# A minibinder against a Plakobranchidae CARD protein

The starting design was a helical minibinder of 94 residues: GIEKMIAKQDKLLAKLGPLSRAQKRAIKRFKRKARKLYRKAGGSKRRAARVSKRASRYYQILIIFFSLDPGSDKNEHVYNKIVDDFVEKAKASQ

Its target was a CARD domain-containing protein from Plakobranchidae: MAGHGGIARLLERVRPKLVQELDINKVFPRLLRRGILTVSEEKQILGPADPKTRTETLLDFLCQKDRNVFADFCKTLEECPPQLLTCIVLESQQGKSNI

Predicted complex (target, then binder):
Amino acid sequence: MAGHGGIARLLERVRPKLVQELDINKVFPRLLRRGILTVSEEKQILGPADPKTRTETLLDFLCQKDRNVFADFCKTLEECPPQLLTCIVLESQQGKSNI
Amino acid sequence: GIEKMIAKQDKLLAKLGPLSRAQKRAIKRFKRKARKLYRKAGGSKRRAARVSKRASRYYQILIIFFSLDPGSDKNEHVYNKIVDDFVEKAKASQ
């Protein structure tokens, strides 16, 4: 599985920022409209009452998805809030951290 | 304006280092589409600004995906879909 791939590693680096700042109530309906999650995954994300836990569950599933699904996720961030996308860009450019 | 936005994003892109041929084609095509849509919206300052903002976001998505595929031509179809979706969204907001 792609759990340690480039997408999974990037999401792990940005996870604290996403959990703190992502508006799951705005992002999730956009994800549903794009049809990129299974019915089971959708139910599991909506199960917890805590929005931060719902975001954590979403991120866990995204780590297992392909590049097209991840692209669709990034598109849902276009105004939800837009600063998160810039944060992901900056983290994507931290390549060689073993100095 | 669109050229200031492009210049700002070009600085971020440059931090990735050399791009593959597929990545160069995708960004060239993206810029061409963004400029065309910005020009078509030019009769309305508000619509032109909206095109530029959306282009800024989609440019950043391309940068993320180029960083996942350093120097690789293998995922050009992913880049092309990102560019196509940008154009579709920008036209829909007319």

Every structure and binding outcome described here was predicted by computation, and none was measured.

The binder's third helix lay across the target's helices, setting Ile61, Ile64, Phe65 and Leu68 against a largely nonpolar surface that included target Ile7, Phe70, Ala71, Cys74, Leu85, Ile88 and Val89. Its fourth helix ran past target Arg67, Ala71 and Lys75, and its first helix touched target Gln93. Each step altered the working design, the best one found so far.

## Helices 3 and 4

The first step combined I61F and I82R. Binder Ile61 had packed against target Cys74, Lys75 and Leu85, and binder Ile82 against target Ala71. The variant ranked far worse and was dropped. It could not be placed reliably on the target. A bulky ring or a charge at a nonpolar contact could each have been responsible.

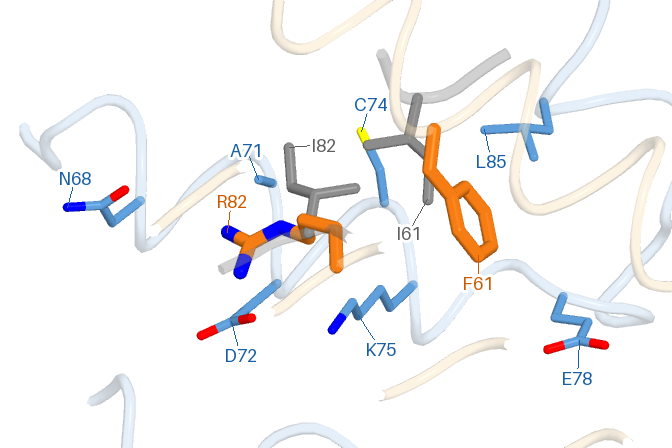
I61F and I82R near target Ala71, Cys74, Lys75 and Leu85, with old side chains in gray, new ones in orange and target residues in blue. Only one of the repeated predictions is pictured each time, with dashes for its possible hydrogen bonds; some don't hold up in repeat predictions, and the text doesn't count them.

Next came F65Y with S67N. Binder Phe65 had rested on target Arg67, Phe70 and Ala71, and binder Ser67 on target Ser92. Predicted affinity fell, and neither mutation was kept. Tyr65 held the same partners and hydrogen-bonded to the backbone of target Arg67 and Ala71, while Asn67 hydrogen-bonded to target Ser92 and touched Gln93. Binder Leu68, however, lost target Phe70, so the added hydrogen bonds may have come at the expense of nonpolar packing.

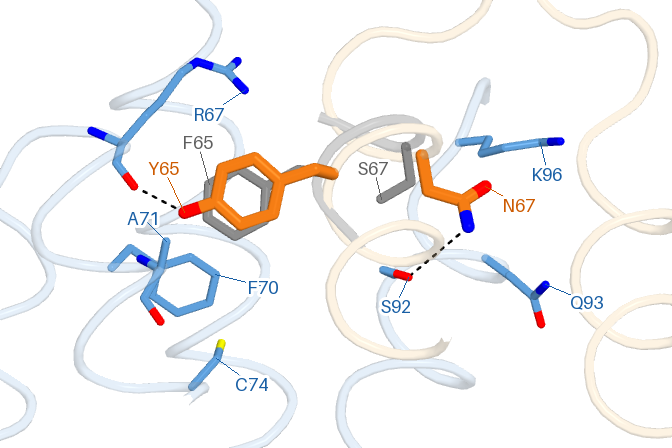
F65Y and S67N with target Arg67, Phe70, Ala71, Ser92 and Gln93.

D85G removed a helix 4 side chain that had formed a salt bridge with target Lys75 while lying near the like charge of target Asp72. The mutation was predicted to be tolerated, and the working design stayed as it was. Gly85 made no lasting contact, and binder Lys89 no longer sat near target Arg34. Relief from repulsion perhaps offset the lost salt bridge.

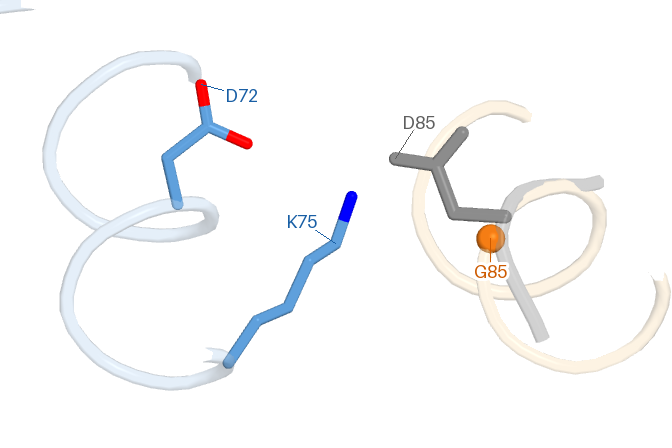
D85G beside target Asp72 and Lys75.

I64K placed a lysine where binder Ile64 had touched target Ile88 and Val89. This was a far poorer predicted binder and was set aside. No dependable pose emerged, probably because those nonpolar neighbors could not compensate a charge for leaving water.

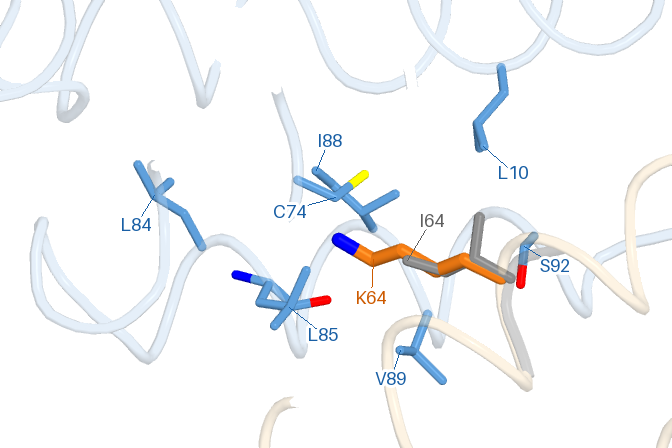
I64K laid onto the earlier design's pose, among target Leu10, Cys74, Ile88 and Val89.

D85V returned to the binder aspartate that paired with target Lys75. It ranked far worse and was not adopted. Val85 still touched Lys75, without a salt bridge, and binder Tyr58 gained packing and a hydrogen bond with target Glu78. These contacts did not explain the drop, since glycine had given up the same salt bridge at no apparent cost.

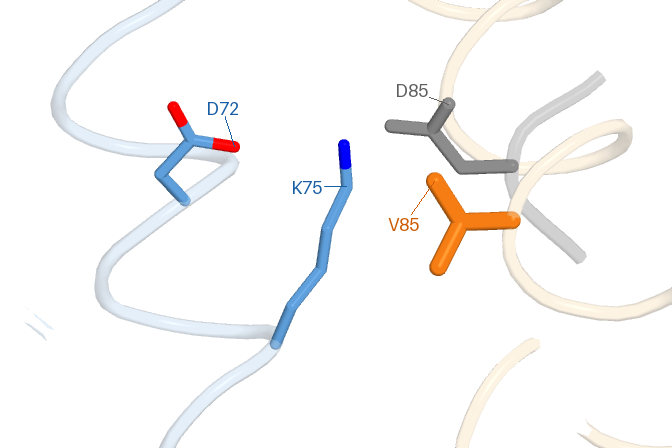
D85V beside target Asp72 and Lys75.

## Along the face of helix 3

I61L moved a branch of the binder side chain that met target Cys74, Lys75 and Leu85. The variant was predicted to bind worse, so isoleucine stayed. Leu61 kept target Cys74 and Lys75 but missed Leu85. Binder Arg57 also lost target Pro82, and binder Leu68 lost target Phe70. The site appeared to depend on shape as well as nonpolar character.

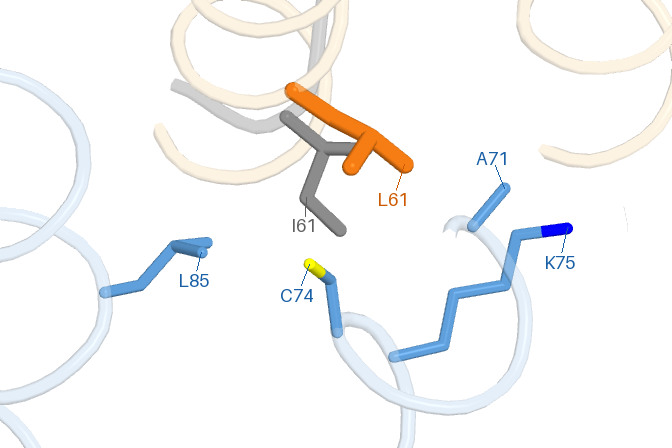
I61L with target Ala71, Cys74, Lys75 and Leu85.

At the end of the helix, L68W replaced a leucine that had lain against target Gly6, Ile7 and Phe70. The mutation was predicted to be severely damaging and was discarded. The binder's placement became uncertain, and a plausible cause was too little room for tryptophan's double ring.

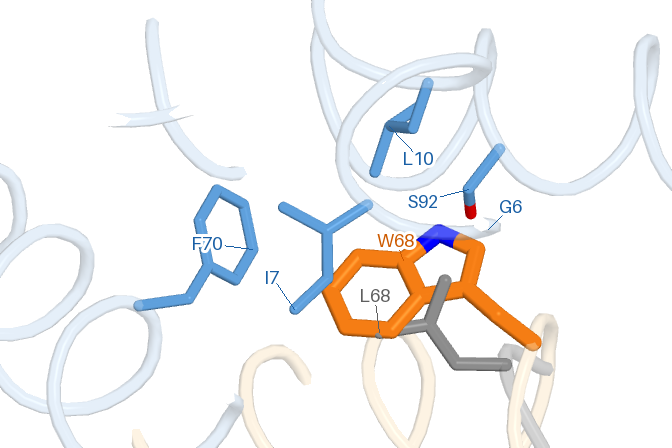
L68W with target Gly6, Ile7, Leu10 and Phe70.

Q60H changed a binder glutamine that had hydrogen-bonded to target Thr86 and touched target Leu85 and Val89. Predicted affinity was about level, and glutamine was retained. His60 leaned on Thr86 and Val89 without the hydrogen bond, while binder Arg57 gained one to the backbone of target Glu78. The original bond seemed either dispensable or compensated.

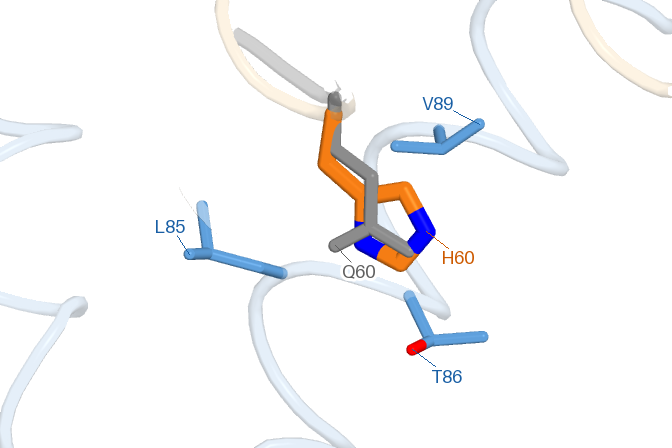
Q60H with target Leu85, Thr86 and Val89.

I64D put a short acidic side chain at the binder's contact with target Ile88 and Val89. Predicted affinity fell steeply, leaving the working design unchanged. As with lysine, the complex had no reliable arrangement. Similar results with opposite charges suggested that the difficulty lay in burying a charge of either sign.

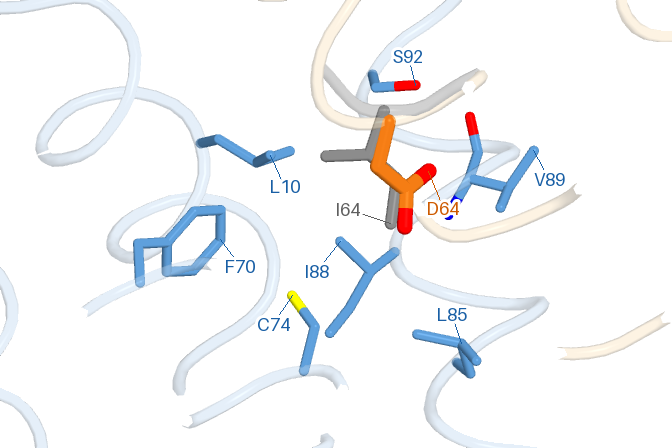
I64D laid onto the earlier design's pose, among target Leu10, Cys74, Ile88 and Val89.

## Helix 4 and the preceding loop

K74E and D85E were made together. Binder Lys74, in the loop, had no persistent target contact, while binder Asp85 paired with target Lys75. The variant ranked far better and became the working design.

Glu85 formed salt bridges with both target Lys75 and Arg34, although it remained near target Asp72. Binder Glu74 found no steady partner, and binder Arg57 gained a hydrogen bond to the backbone of target Glu78. Glutamate's longer reach offered a likely explanation, but the loop's charge reversal could also have contributed, and neither mutation was tested alone.

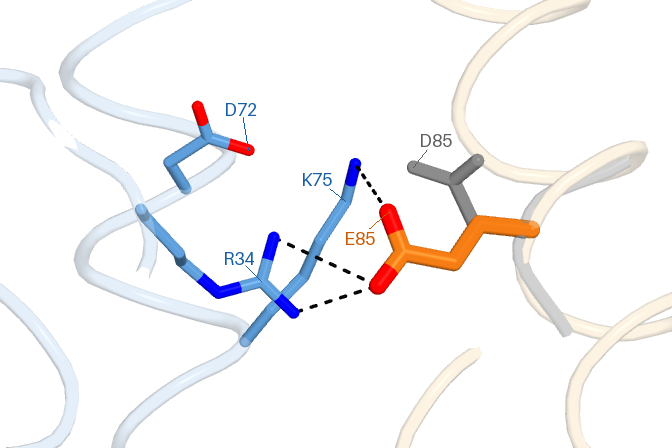
D85E with target Arg34, Asp72 and Lys75.

## Helix 3 and the target's nonpolar surface

On this background, F65M exchanged the binder ring lying on target Arg67, Phe70 and Ala71 for a flexible, sulfur-containing chain. Predicted affinity rose, and the mutation was carried forward. Met65 kept those partners, and binder Ile64 now reached target Cys74. Binder Leu16 and Asn75 lost their contacts with target Gln93 and Arg67, respectively, and binder Ser67 lost a hydrogen bond to target Ser92. The slimmer side chain may have let the center of the interface settle enough to outweigh these losses.

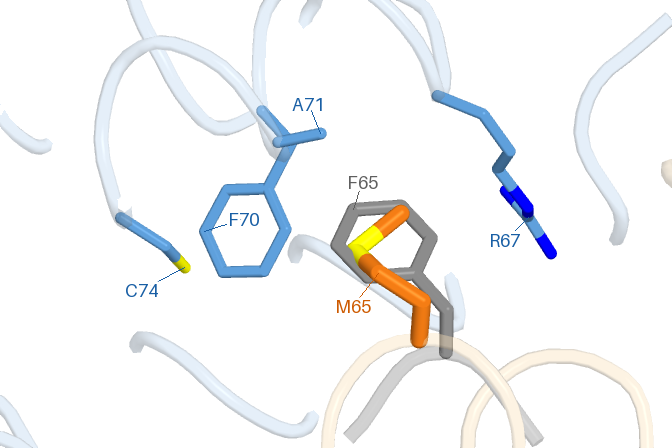
F65M with target Arg67, Phe70, Ala71 and Cys74.

The following step paired R54A with I64L. Binder Arg54 had formed a salt bridge with target Glu78, and binder Ile64 had touched target Cys74, Ile88 and Val89. The pair ranked about the same as the working design and was not taken up. Ala54 had no steady contact, and Leu64 traded target Cys74 for Leu10. A new salt bridge between binder Lys53 and target Glu79 may have made up for the missing one.

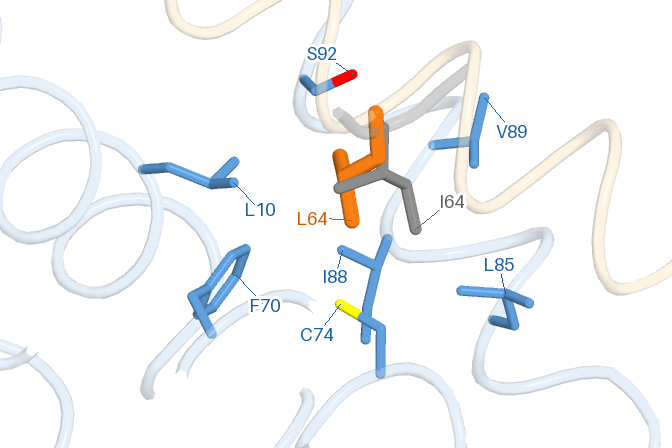
I64L, from the paired mutations, with target Leu10, Cys74, Ile88 and Val89.

I64L was then made alone, at the same contact with target Cys74, Ile88 and Val89. It was predicted to be tolerated, with no clear gain, so Ile64 remained. Leucine again met target Leu10, Ile88 and Val89, and binder Lys53 again paired with target Glu79. Position 64 thus seemed to accept a similar nonpolar residue, and comparison with the previous step implied that Arg54 mattered little on this background.

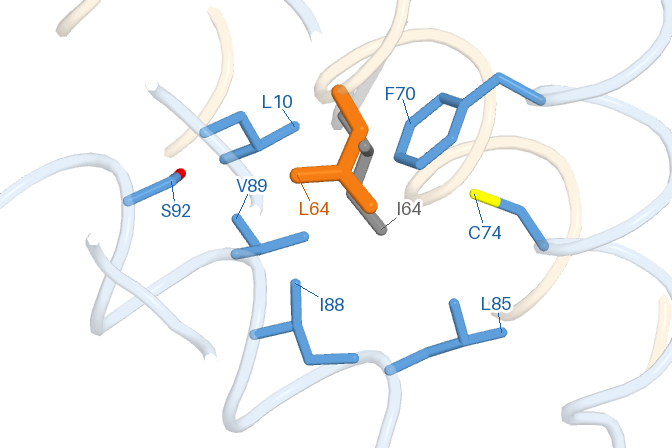
I64L alone, with target Leu10, Cys74, Ile88 and Val89.

M65E was combined with L68V. Binder Met65 had contacted target Arg67, Phe70 and Ala71, and binder Leu68 had contacted target Gly6, Ile7, Leu10, Arg67 and Phe70. The result was a poorer predicted binder, and both mutations were dropped. Glu65 hydrogen-bonded to the backbone of target Ala71, but both new side chains lost their packing against target Arg67, although the backbone hydrogen bond from position 68 survived. The cost could have come from a charge beside target Phe70, from valine's shorter reach, or from both.

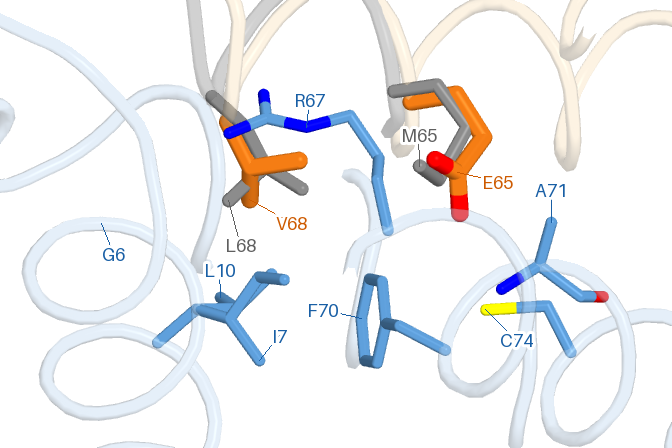
M65E and L68V with target Ile7, Leu10, Arg67, Phe70 and Ala71.

R54N and L68Y altered the binder arginine paired with target Glu78 and the leucine seated among target Gly6, Ile7, Leu10, Arg67 and Phe70. The variant was predicted to bind far worse and was rejected. Its position on the target could not be established. Given the tryptophan result, crowding by a ring at position 68 was the likelier cause, though Asn54 could not be excluded.

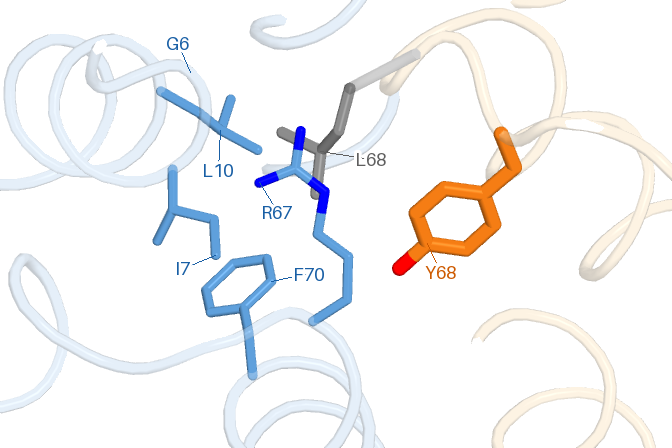
L68Y laid onto the earlier design's pose, with target Gly6, Ile7, Leu10, Arg67 and Phe70.

I61K introduced a positive charge where binder Ile61 touched target Cys74, Lys75 and Leu85. It ranked far worse, and isoleucine was kept. No trustworthy pose was obtained. Lysine was probably ill suited to a nonpolar contact next to the like charge of target Lys75.

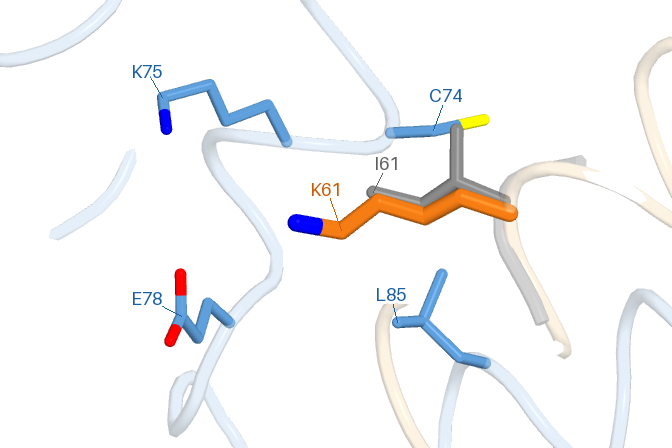
I61K with target Cys74, Lys75, Glu78 and Leu85.

## The whole interface

The best design carried F65M, K74E and D85E. It ranked far better than the starting design, and its interface was predicted with confidence.

Final sequence: GIEKMIAKQDKLLAKLGPLSRAQKRAIKRFKRKARKLYRKAGGSKRRAARVSKRASRYYQILIIMFSLDPGSDENEHVYNKIVDEFVEKAKASQ

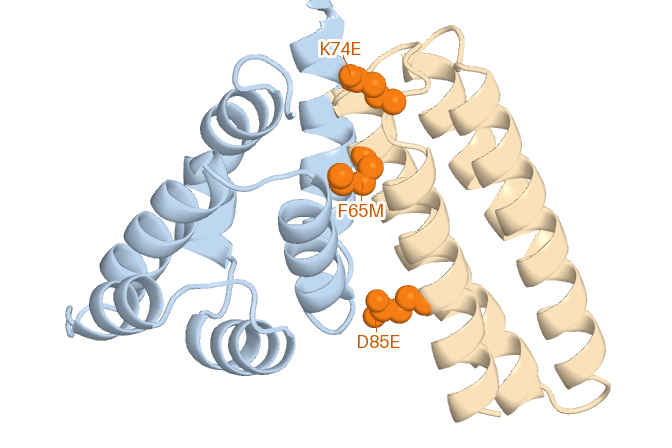
The final complex, with the target in pale blue, the binder in pale orange and side chains that differ from the start as orange spheres.

The predictions favored a binder whose third helix carried the interface on nonpolar, nonaromatic side chains: isoleucine at 61, isoleucine or leucine at 64, methionine at 65 and leucine at 68. Beside this strip, they favored a glutamate at binder position 85 that reached target Arg34 and Lys75, a gain seen only together with binder Glu74. Binder positions 54 and 60 allowed some variation.

The changes to avoid were charges at binder positions 61 and 64, leucine at 61, large rings at 68 and valine at 85. Variants that added hydrogen bonds at position 65 while losing nearby packing also ranked worse. Overall, the predictions favored a closely fitted nonpolar center, with charged residues placed at its edge.